# Editing a nanobody against a DjlA N-terminal domain protein

The surface this nanobody covers is mostly helical, with a short stretch of loop and a mix of hydrophobic, polar and charged side chains. It belongs to a co-chaperone DjlA N-terminal domain-containing protein from unclassified Bacteroidota. None of these binders has been made or tested; structures and outcomes alike are computed.

Target sequence: MNFKDYYTAIGRLVYAIAKADGSIQTEESAKIFHFVISQIVNLEKDSGGTGKNALEAFNTEREFHRLKKMNATVQEAYNGFVDFLDKNKQHFDGKMKKTCLDIMEKVAMAYNGVEDPEKAIIDKVKEKINSI

Starting nanobody: QVQLQESGGGLVQPGGSLRLSCSASGSGIVVLYYGWYRQALGKQRELVANIAISGYTEYIDSVKGRFTISRDNAKNMVYLQMNSLKPEDTAVYFCNAFILFGGGGLYAEEYWGQGTQVTVSS

Co-folded model of the target and the binder:
Amino acid sequence: MNFKDYYTAIGRLVYAIAKADGSIQTEESAKIFHFVISQIVNLEKDSGGTGKNALEAFNTEREFHRLKKMNATVQEAYNGFVDFLDKNKQHFDGKMKKTCLDIMEKVAMAYNGVEDPEKAIIDKVKEKINSI
Amino acid sequence: QVQLQESGGGLVQPGGSLRLSCSASGSGIVVLYYGWYRQALGKQRELVANIAISGYTEYIDSVKGRFTISRDNAKNMVYLQMNSLKPEDTAVYFCNAFILFGGGGLYAEEYWGQGTQVTVSS
Repeated sequence: MNFKDYYTAIGRLVYAIAKADGSIQTEESAKIFHFVISQIVNLEKDSGGTGKNALEAFNTEREFHRLKKMNATVQEAYNGFVDFLDKNKQHFDGKMKKTCLDIMEKVAMAYNGVEDPEKAIIDKVKEKINSI
Repeated sequence: QVQLQESGGGLVQPGGSLRLSCSASGSGIVVLYYGWYRQALGKQRELVANIAISGYTEYIDSVKGRFTISRDNAKNMVYLQMNSLKPEDTAVYFCNAFILFGGGGLYAEEYWGQGTQVTVSS
């Protein structure tokens, strides 16, 4: 499993949810990425790692920023996330699934998203993660 | 134990410049992110800029083009170059760091400095 690609995919997930809410604020992004980094450190700790994979965590923010600069659509970001899941499903274990779901829940709460576009993308992601 | 120490604050005229510095001390630390936050009298603390270990930076809109965040990973230092200062930049500026530890168990933790006063006044 290439953790760089996993963290990049998480950046796509975060962007899709944030974009569906309509506005991406710098301070909200910073709080979200601190949470994302904490979840990544916990995942590596649970796997007996030394922190080397956590150094790749910036790829989450790198991909988010890339998508923001491109003004990517919610669908484009979602498709990129799903493409990663489909290509890596045999390596996508329960801890990785839980990490994605926890991150999605935190991001959704940060954007106070209960509007139809954000809820729709959240439901799609949950269904996809649970199907693999 | 980690300590963050800010320096470089002071009194400056509008249009002037200041350079803030912050050192992170501690054994076996890797600083994943530095941030500069500020708190004006009677207001909530707000993010000004942050910089990841990779070099990626983000700024709030009101300081873009005027402020530059940078870091020296070998020295565990972060800097904020503040140019074209305005009275609304007056605040206590806080250094923030998100630090990875690998010692007795892998974890990451947020640390804050004590703050340094920046005053922009004619």

Numbering runs sequentially along each chain rather than following an antibody scheme. Every edit is in the binder, whose variable loops are CDR1, CDR2 and CDR3. Each variant is built from, and compared with, the best design so far: the baseline.

## Phe98→Val

In which direction does Phe98→Val shift affinity?

Prediction: Downward; affinity likely drops. In CDR3, Phe98 rests against target His34 and Ile37. With valine, no reliable binding pose emerges, perhaps because the shorter side chain cannot span those two residues.

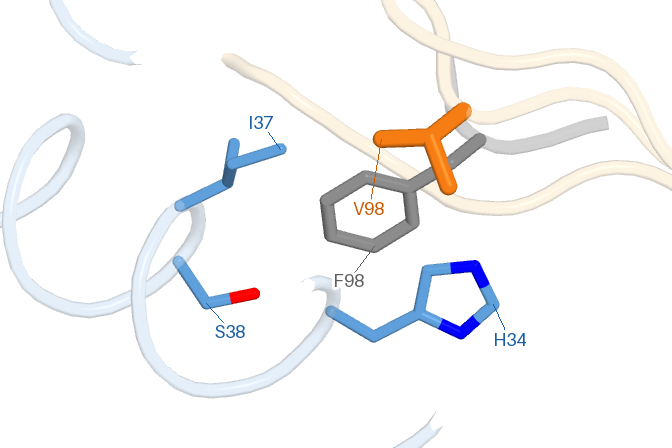
Phe98→Val, with the old side chain in gray, the new one in orange, and target His34, Ile37 and Ser38 in blue. Throughout, dashed lines are the polar contacts of just the one model drawn; the text counts only contacts that most of the models share.

## Asn50→Ile + Glu58→His + Leu100→Trp

Does this variant retain less affinity than the baseline?

Prediction: Yes, far less. In the baseline's CDR2, Asn50 grazes target Ala30, while Glu58 contacts target Thr26 near the like-charged Glu61. CDR3's Leu100 meets target Val41 and Ala54. The variant cannot be placed confidently, and no single edit can be blamed.

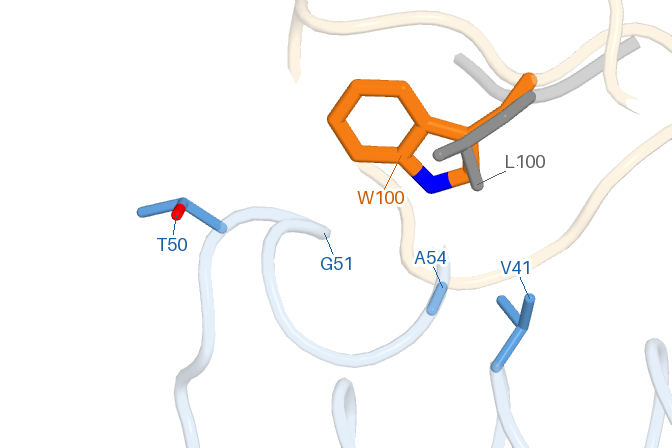
Leu100→Trp, overlaid on the earlier design's pose, near target Val41 and Ala54.

## Leu106→Thr

Does Leu106→Thr help or hurt?

Prediction: It hurts badly. This CDR3 leucine nestles among target Val41, Glu44, Lys45, Thr50 and Gly51. Smaller, more polar threonine probably cannot fill that space, and the binder's placement becomes uncertain.

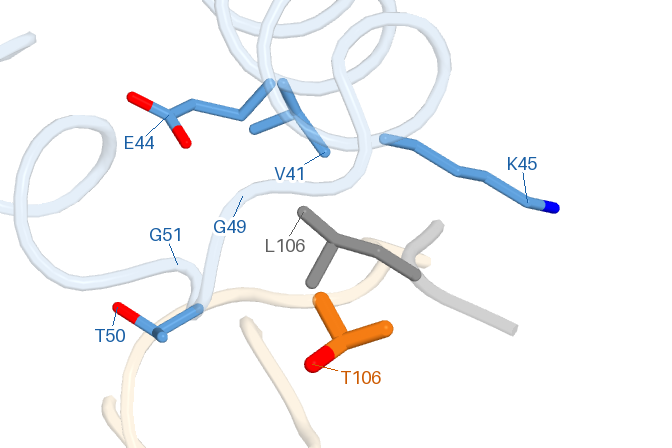
Leu106→Thr beside target Val41, Glu44, Lys45 and Thr50.

## Val30→Pro

Is binding better after Val30→Pro, or not?

Prediction: No, it's much worse. CDR1's Val30 only brushes target Leu55, so its contacts hardly explain why the variant lacks a dependable pose. Proline's constrained backbone may distort the loop.

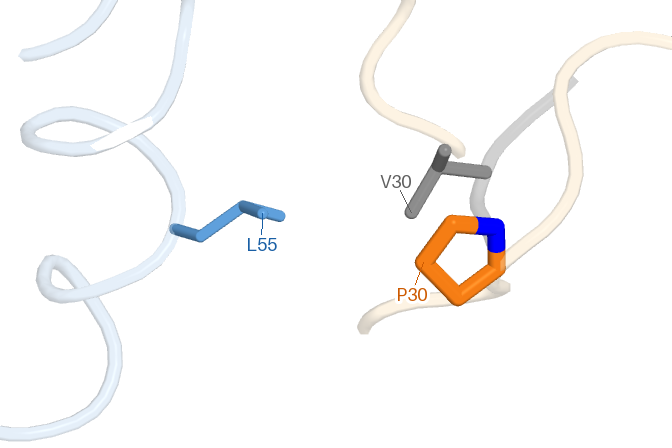
Val30→Pro next to target Leu55.

## Gly102→Leu

Which way does Gly102→Leu move affinity?

Prediction: Upward; affinity likely rises. The CDR3 glycine makes no lasting contact, whereas leucine lies against target Gly51, whose lack of a side chain may allow a close approach. Binder Ile53 also gains contact with target Phe58. The edit joins the baseline.

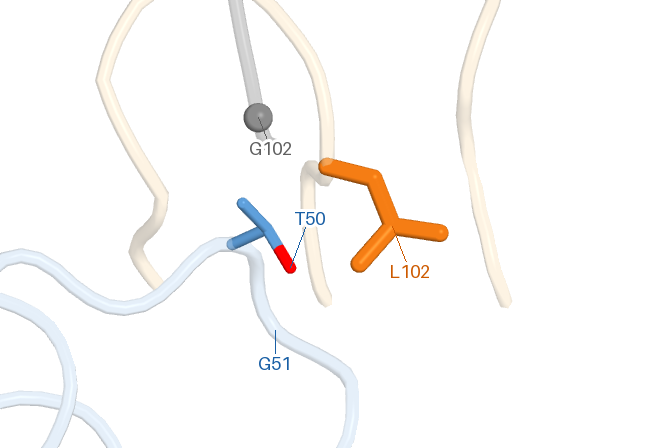
Gly102→Leu by target Thr50 and Gly51.

## Tyr33→Asn + Phe98→Tyr + Leu106→Glu

Does this combination hold less affinity than the baseline?

Prediction: Yes, much less. CDR1's Tyr33 contacts target Ile37 and hydrogen-bonds to target Glu61, and the other two edits also replace well-packed residues. No trustworthy pose remains. A glutamate near target Glu44 could be repelled, but that effect is not isolated.

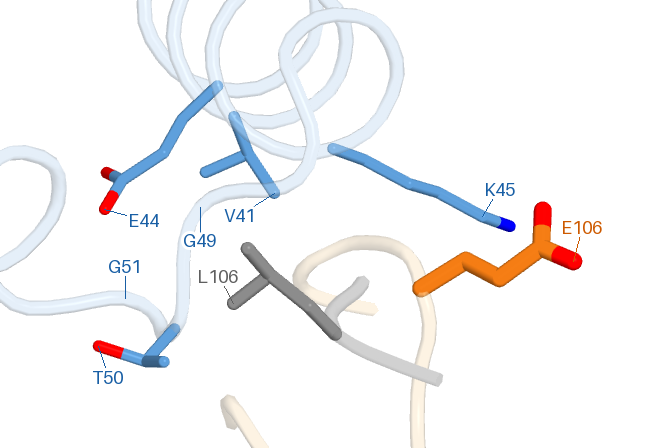
Leu106→Glu, overlaid on the earlier design's pose, near target Val41, Glu44 and Lys45.

## Tyr56→Leu + Phe98→Thr + Gly105→Gln

Do these edits help or hurt?

Prediction: They hurt. In CDR2, Leu56 loses tyrosine's hydrogen bond to target His65 but lies against both His65 and Glu61. Thr98 only skims target His34 and Ile37, and CDR3's Gln105 loses glycine's faint touch on target Lys45. Binder Leu106 and Ala108 gain contacts with target Thr50 and Val41, respectively. Given the earlier valine result, losing the Phe98 ring is a plausible cause.

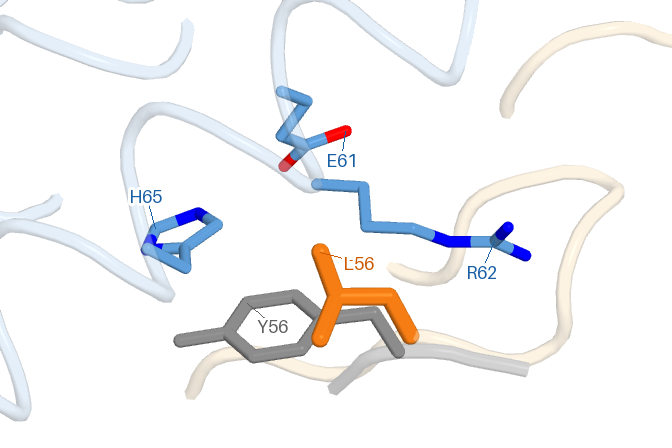
Tyr56→Leu with target Glu61, Arg62 and His65.

## Leu100→Tyr

Is binding better after Leu100→Tyr?

Prediction: No, it's far worse. Leucine fits against target Val41 and Ala54, while tyrosine leaves the pose unresolved. Together with the tryptophan-containing variant, this suggests too little room for a large ring.

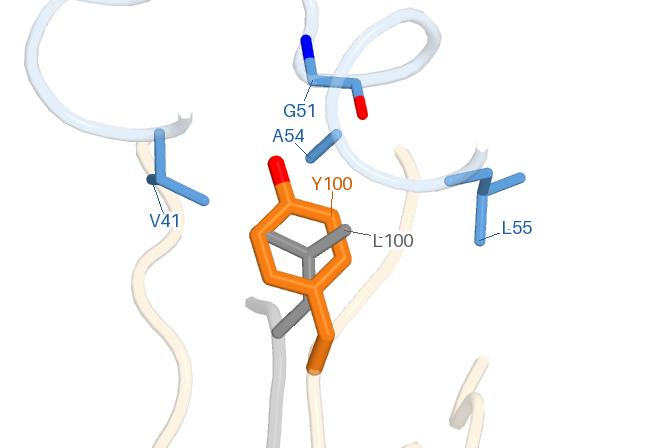
Leu100→Tyr among target Val41, Gly51, Ala54 and Leu55.

## Leu32→Phe

In which direction does Leu32→Phe shift affinity?

Prediction: Upward; affinity likely increases. The CDR1 leucine scarcely reaches target Ile37, but phenylalanine presses against both Ile37 and Phe58, a hydrophobic patch that seems to suit a ring. Binder Tyr33 gains target Phe33 while losing its Ile37 contact and Glu61 hydrogen bond, and binder Ser54 loosens from target Phe58. The edit is carried forward.

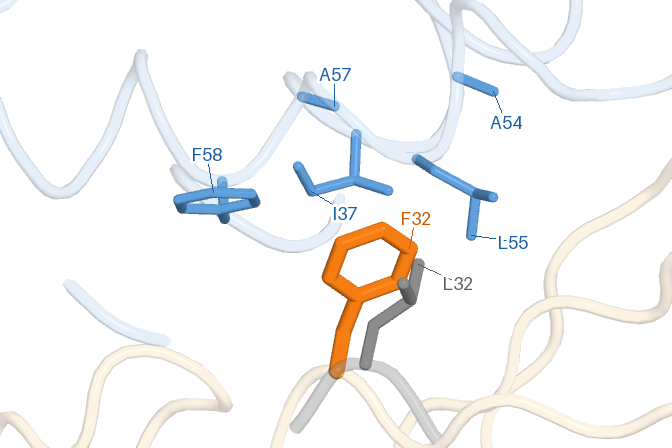
Leu32→Phe facing target Ile37, Ala57 and Phe58.

## Gly104→Arg

Does the Gly104→Arg variant retain less affinity than the baseline?

Prediction: No, it retains about the same. Neither residue makes steady contact with the target from this CDR3 position. The baseline stays as it is.

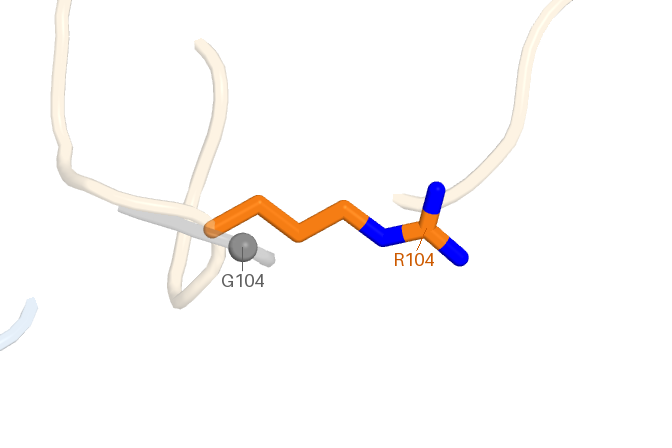
Gly104→Arg, with no target residue close enough to draw.

## Leu106→Gly

Does Leu106→Gly help or hurt?

Prediction: It hurts greatly. Leucine's packing against target Val41, Glu44, Lys45 and Gly51 gives way to glancing contacts. As with threonine, the likely problem is lost hydrophobic bulk: even glutamate and lysine have carbon stems for leucine to lean on.

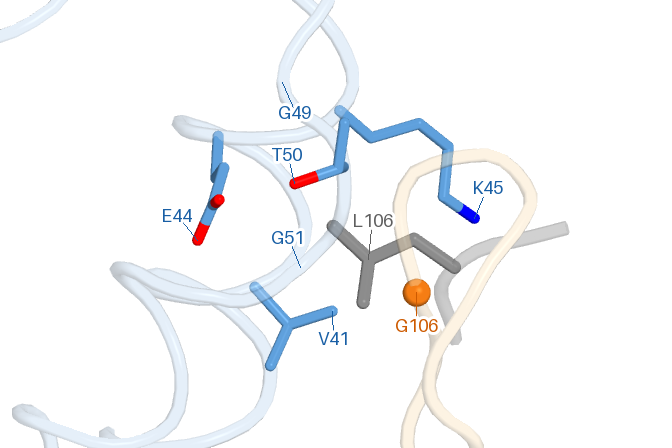
Leu106→Gly amid target Val41, Glu44, Lys45 and Gly51.

## Tyr59→Met + Phe98→Pro + Leu102→Gln

Is binding better after these edits, or not?

Prediction: No, it's much worse. CDR2's Tyr59 only grazes target Thr26, but Phe98 covers target His34 and Ile37, and Leu102 meets target Gly51. The variant has no convincing pose. Lost packing or backbone strain from proline could contribute.

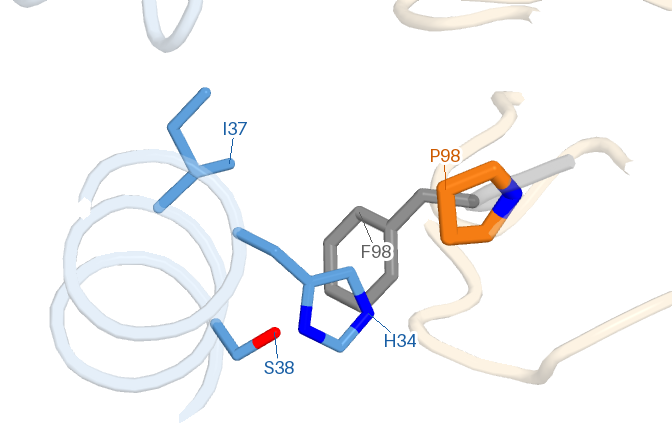
Phe98→Pro opposite target His34, Ile37 and Ser38.

## Ala52→Asn

Which way does Ala52→Asn move affinity?

Prediction: Downward; affinity likely falls. Either CDR2 residue touches target Glu61 only lightly, so the cost may be indirect. Binder Phe32 loses target Phe58, and binder Glu58 loses a salt bridge to target Lys68. New hydrogen bonds from binder Tyr33 and Tyr56 to target Glu61 and His65 apparently do not compensate.

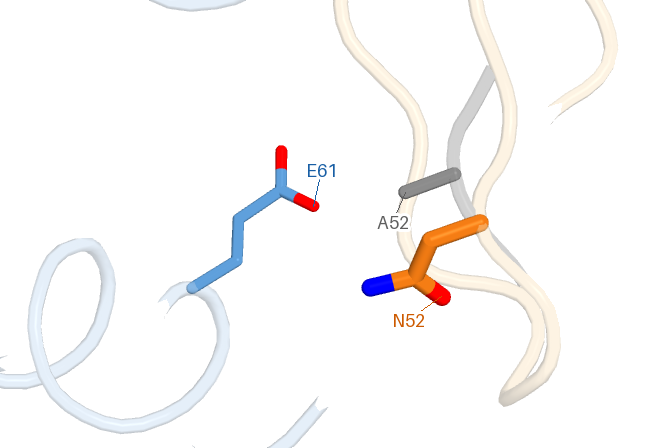
Ala52→Asn near target Glu61.

## Tyr56→Leu + Gly104→Arg + Tyr107→Arg

Does this variant retain less affinity than the baseline?

Prediction: No, it holds more. Leu56 contacts target Glu61 as well as tyrosine's partner, His65. Arg104 has no steady partner, and CDR3 position 107 still just brushes target Val41. Elsewhere, binder Tyr33 regains target Ile37, while target Thr50 gains packing from binder Leu106 and a backbone-to-backbone hydrogen bond with binder Gly103. The credit cannot be divided, and all three edits enter the baseline.

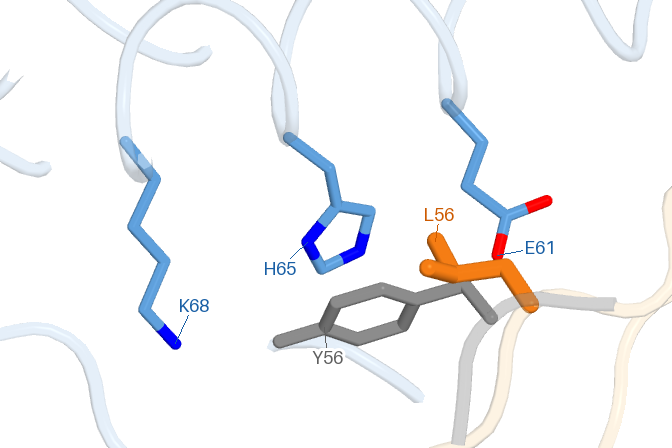
Tyr56→Leu alongside target Glu61, His65 and Lys68.

## Asn50→Ala + Ser54→Asn + Glu58→Gly

Do these CDR2 edits help or hurt?

Prediction: They hurt severely. Asn54 meets target Phe58 more fully than serine does, but Ala50 gives up a light touch on target Ala30, and Gly58 loses glutamate's packing and hydrogen bond with target His65. That last loss may matter most, though no variant isolates it.

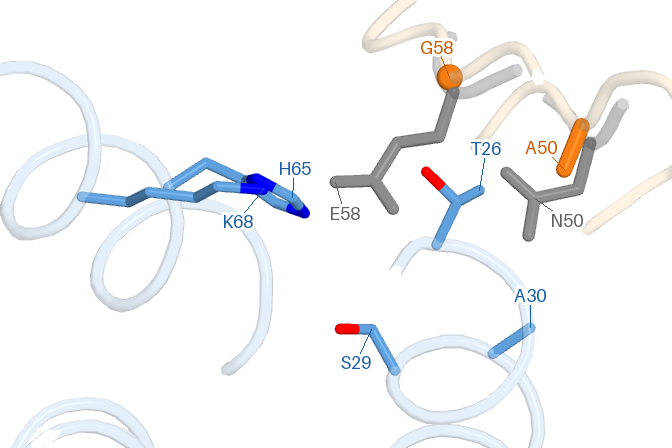
Glu58→Gly and Asn50→Ala with target Thr26, Ala30, His65 and Lys68.

## Tyr33→Arg

Is binding better after Tyr33→Arg?

Prediction: No, it's worse. Tyrosine spreads across target Phe33, His34, Ile37 and Glu61. Arginine contacts target Ala30 and His34 and forms a salt bridge with Glu61, while binder Ala108 loses target Val41. The charge pair seems a poor trade for hydrophobic coverage.

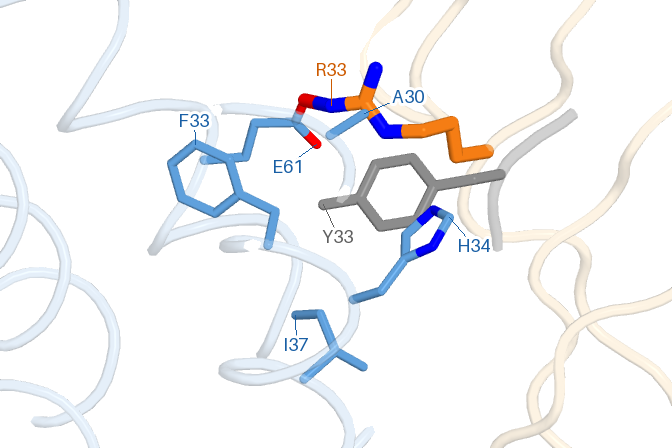
Tyr33→Arg among target Ala30, Phe33, His34, Ile37 and Glu61.

## Leu56→Gly

In which direction does Leu56→Gly shift affinity?

Prediction: Downward; affinity likely drops. Removing the side chain removes its packing against target Glu61 and His65, the probable cause. Binder Leu100 gains target Ala54, but binder Ala108 loses target Val41.

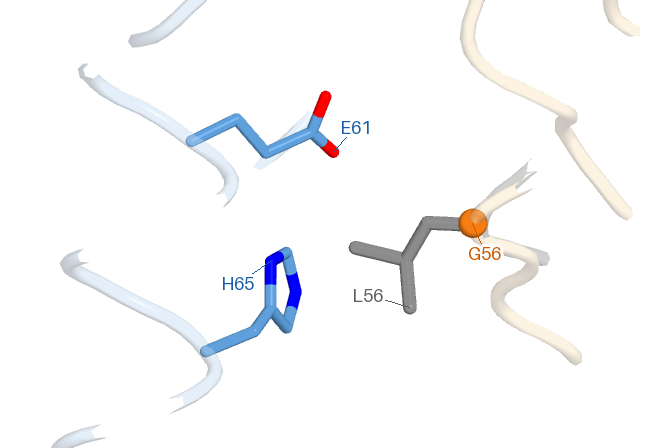
Leu56→Gly beside target Glu61 and His65.

## The final design

The best design overall carries Leu32→Phe + Tyr56→Leu + Gly102→Leu + Gly104→Arg + Tyr107→Arg. It is predicted to bind far better than the starting nanobody, with a confidently modelled interface.

Final sequence: QVQLQESGGGLVQPGGSLRLSCSASGSGIVVFYYGWYRQALGKQRELVANIAISGLTEYIDSVKGRFTISRDNAKNMVYLQMNSLKPEDTAVYFCNAFILFLGRGLRAEEYWGQGTQVTVSS

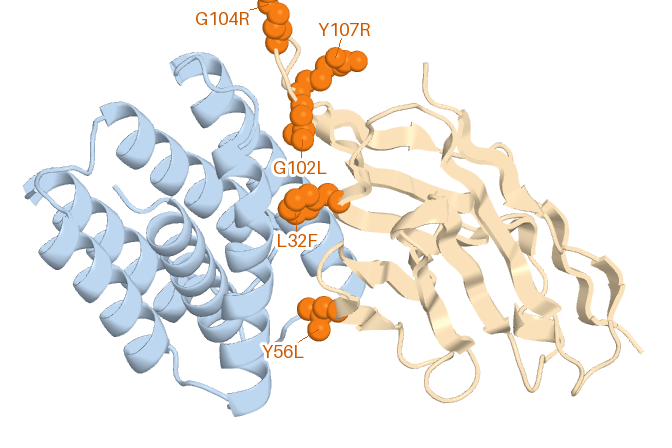
The final complex, with the target in pale blue, the binder in pale orange, and side chains that differ from the start as orange spheres.

## What this target wants

The predictions favor aromatic side chains around target Ile37. Binder Phe32, Tyr33 and Phe98 all touch it, and between them also cover target Phe33, His34 and Phe58.

Around target Val41 and the Thr50–Gly51 loop, they favor leucines at binder positions 100, 102 and 106. Near target His65, they favor a side chain that can pack at binder position 56 and, less certainly, a hydrogen-bonding glutamate at 58.

The binder edits they disfavor are shrinking position 56, 98 or 106, or placing a large ring at 100, proline at 30, arginine at 33 or asparagine at 52. On this surface, a new hydrogen bond or salt bridge is not expected to pay off when it costs well-fitted hydrophobic packing.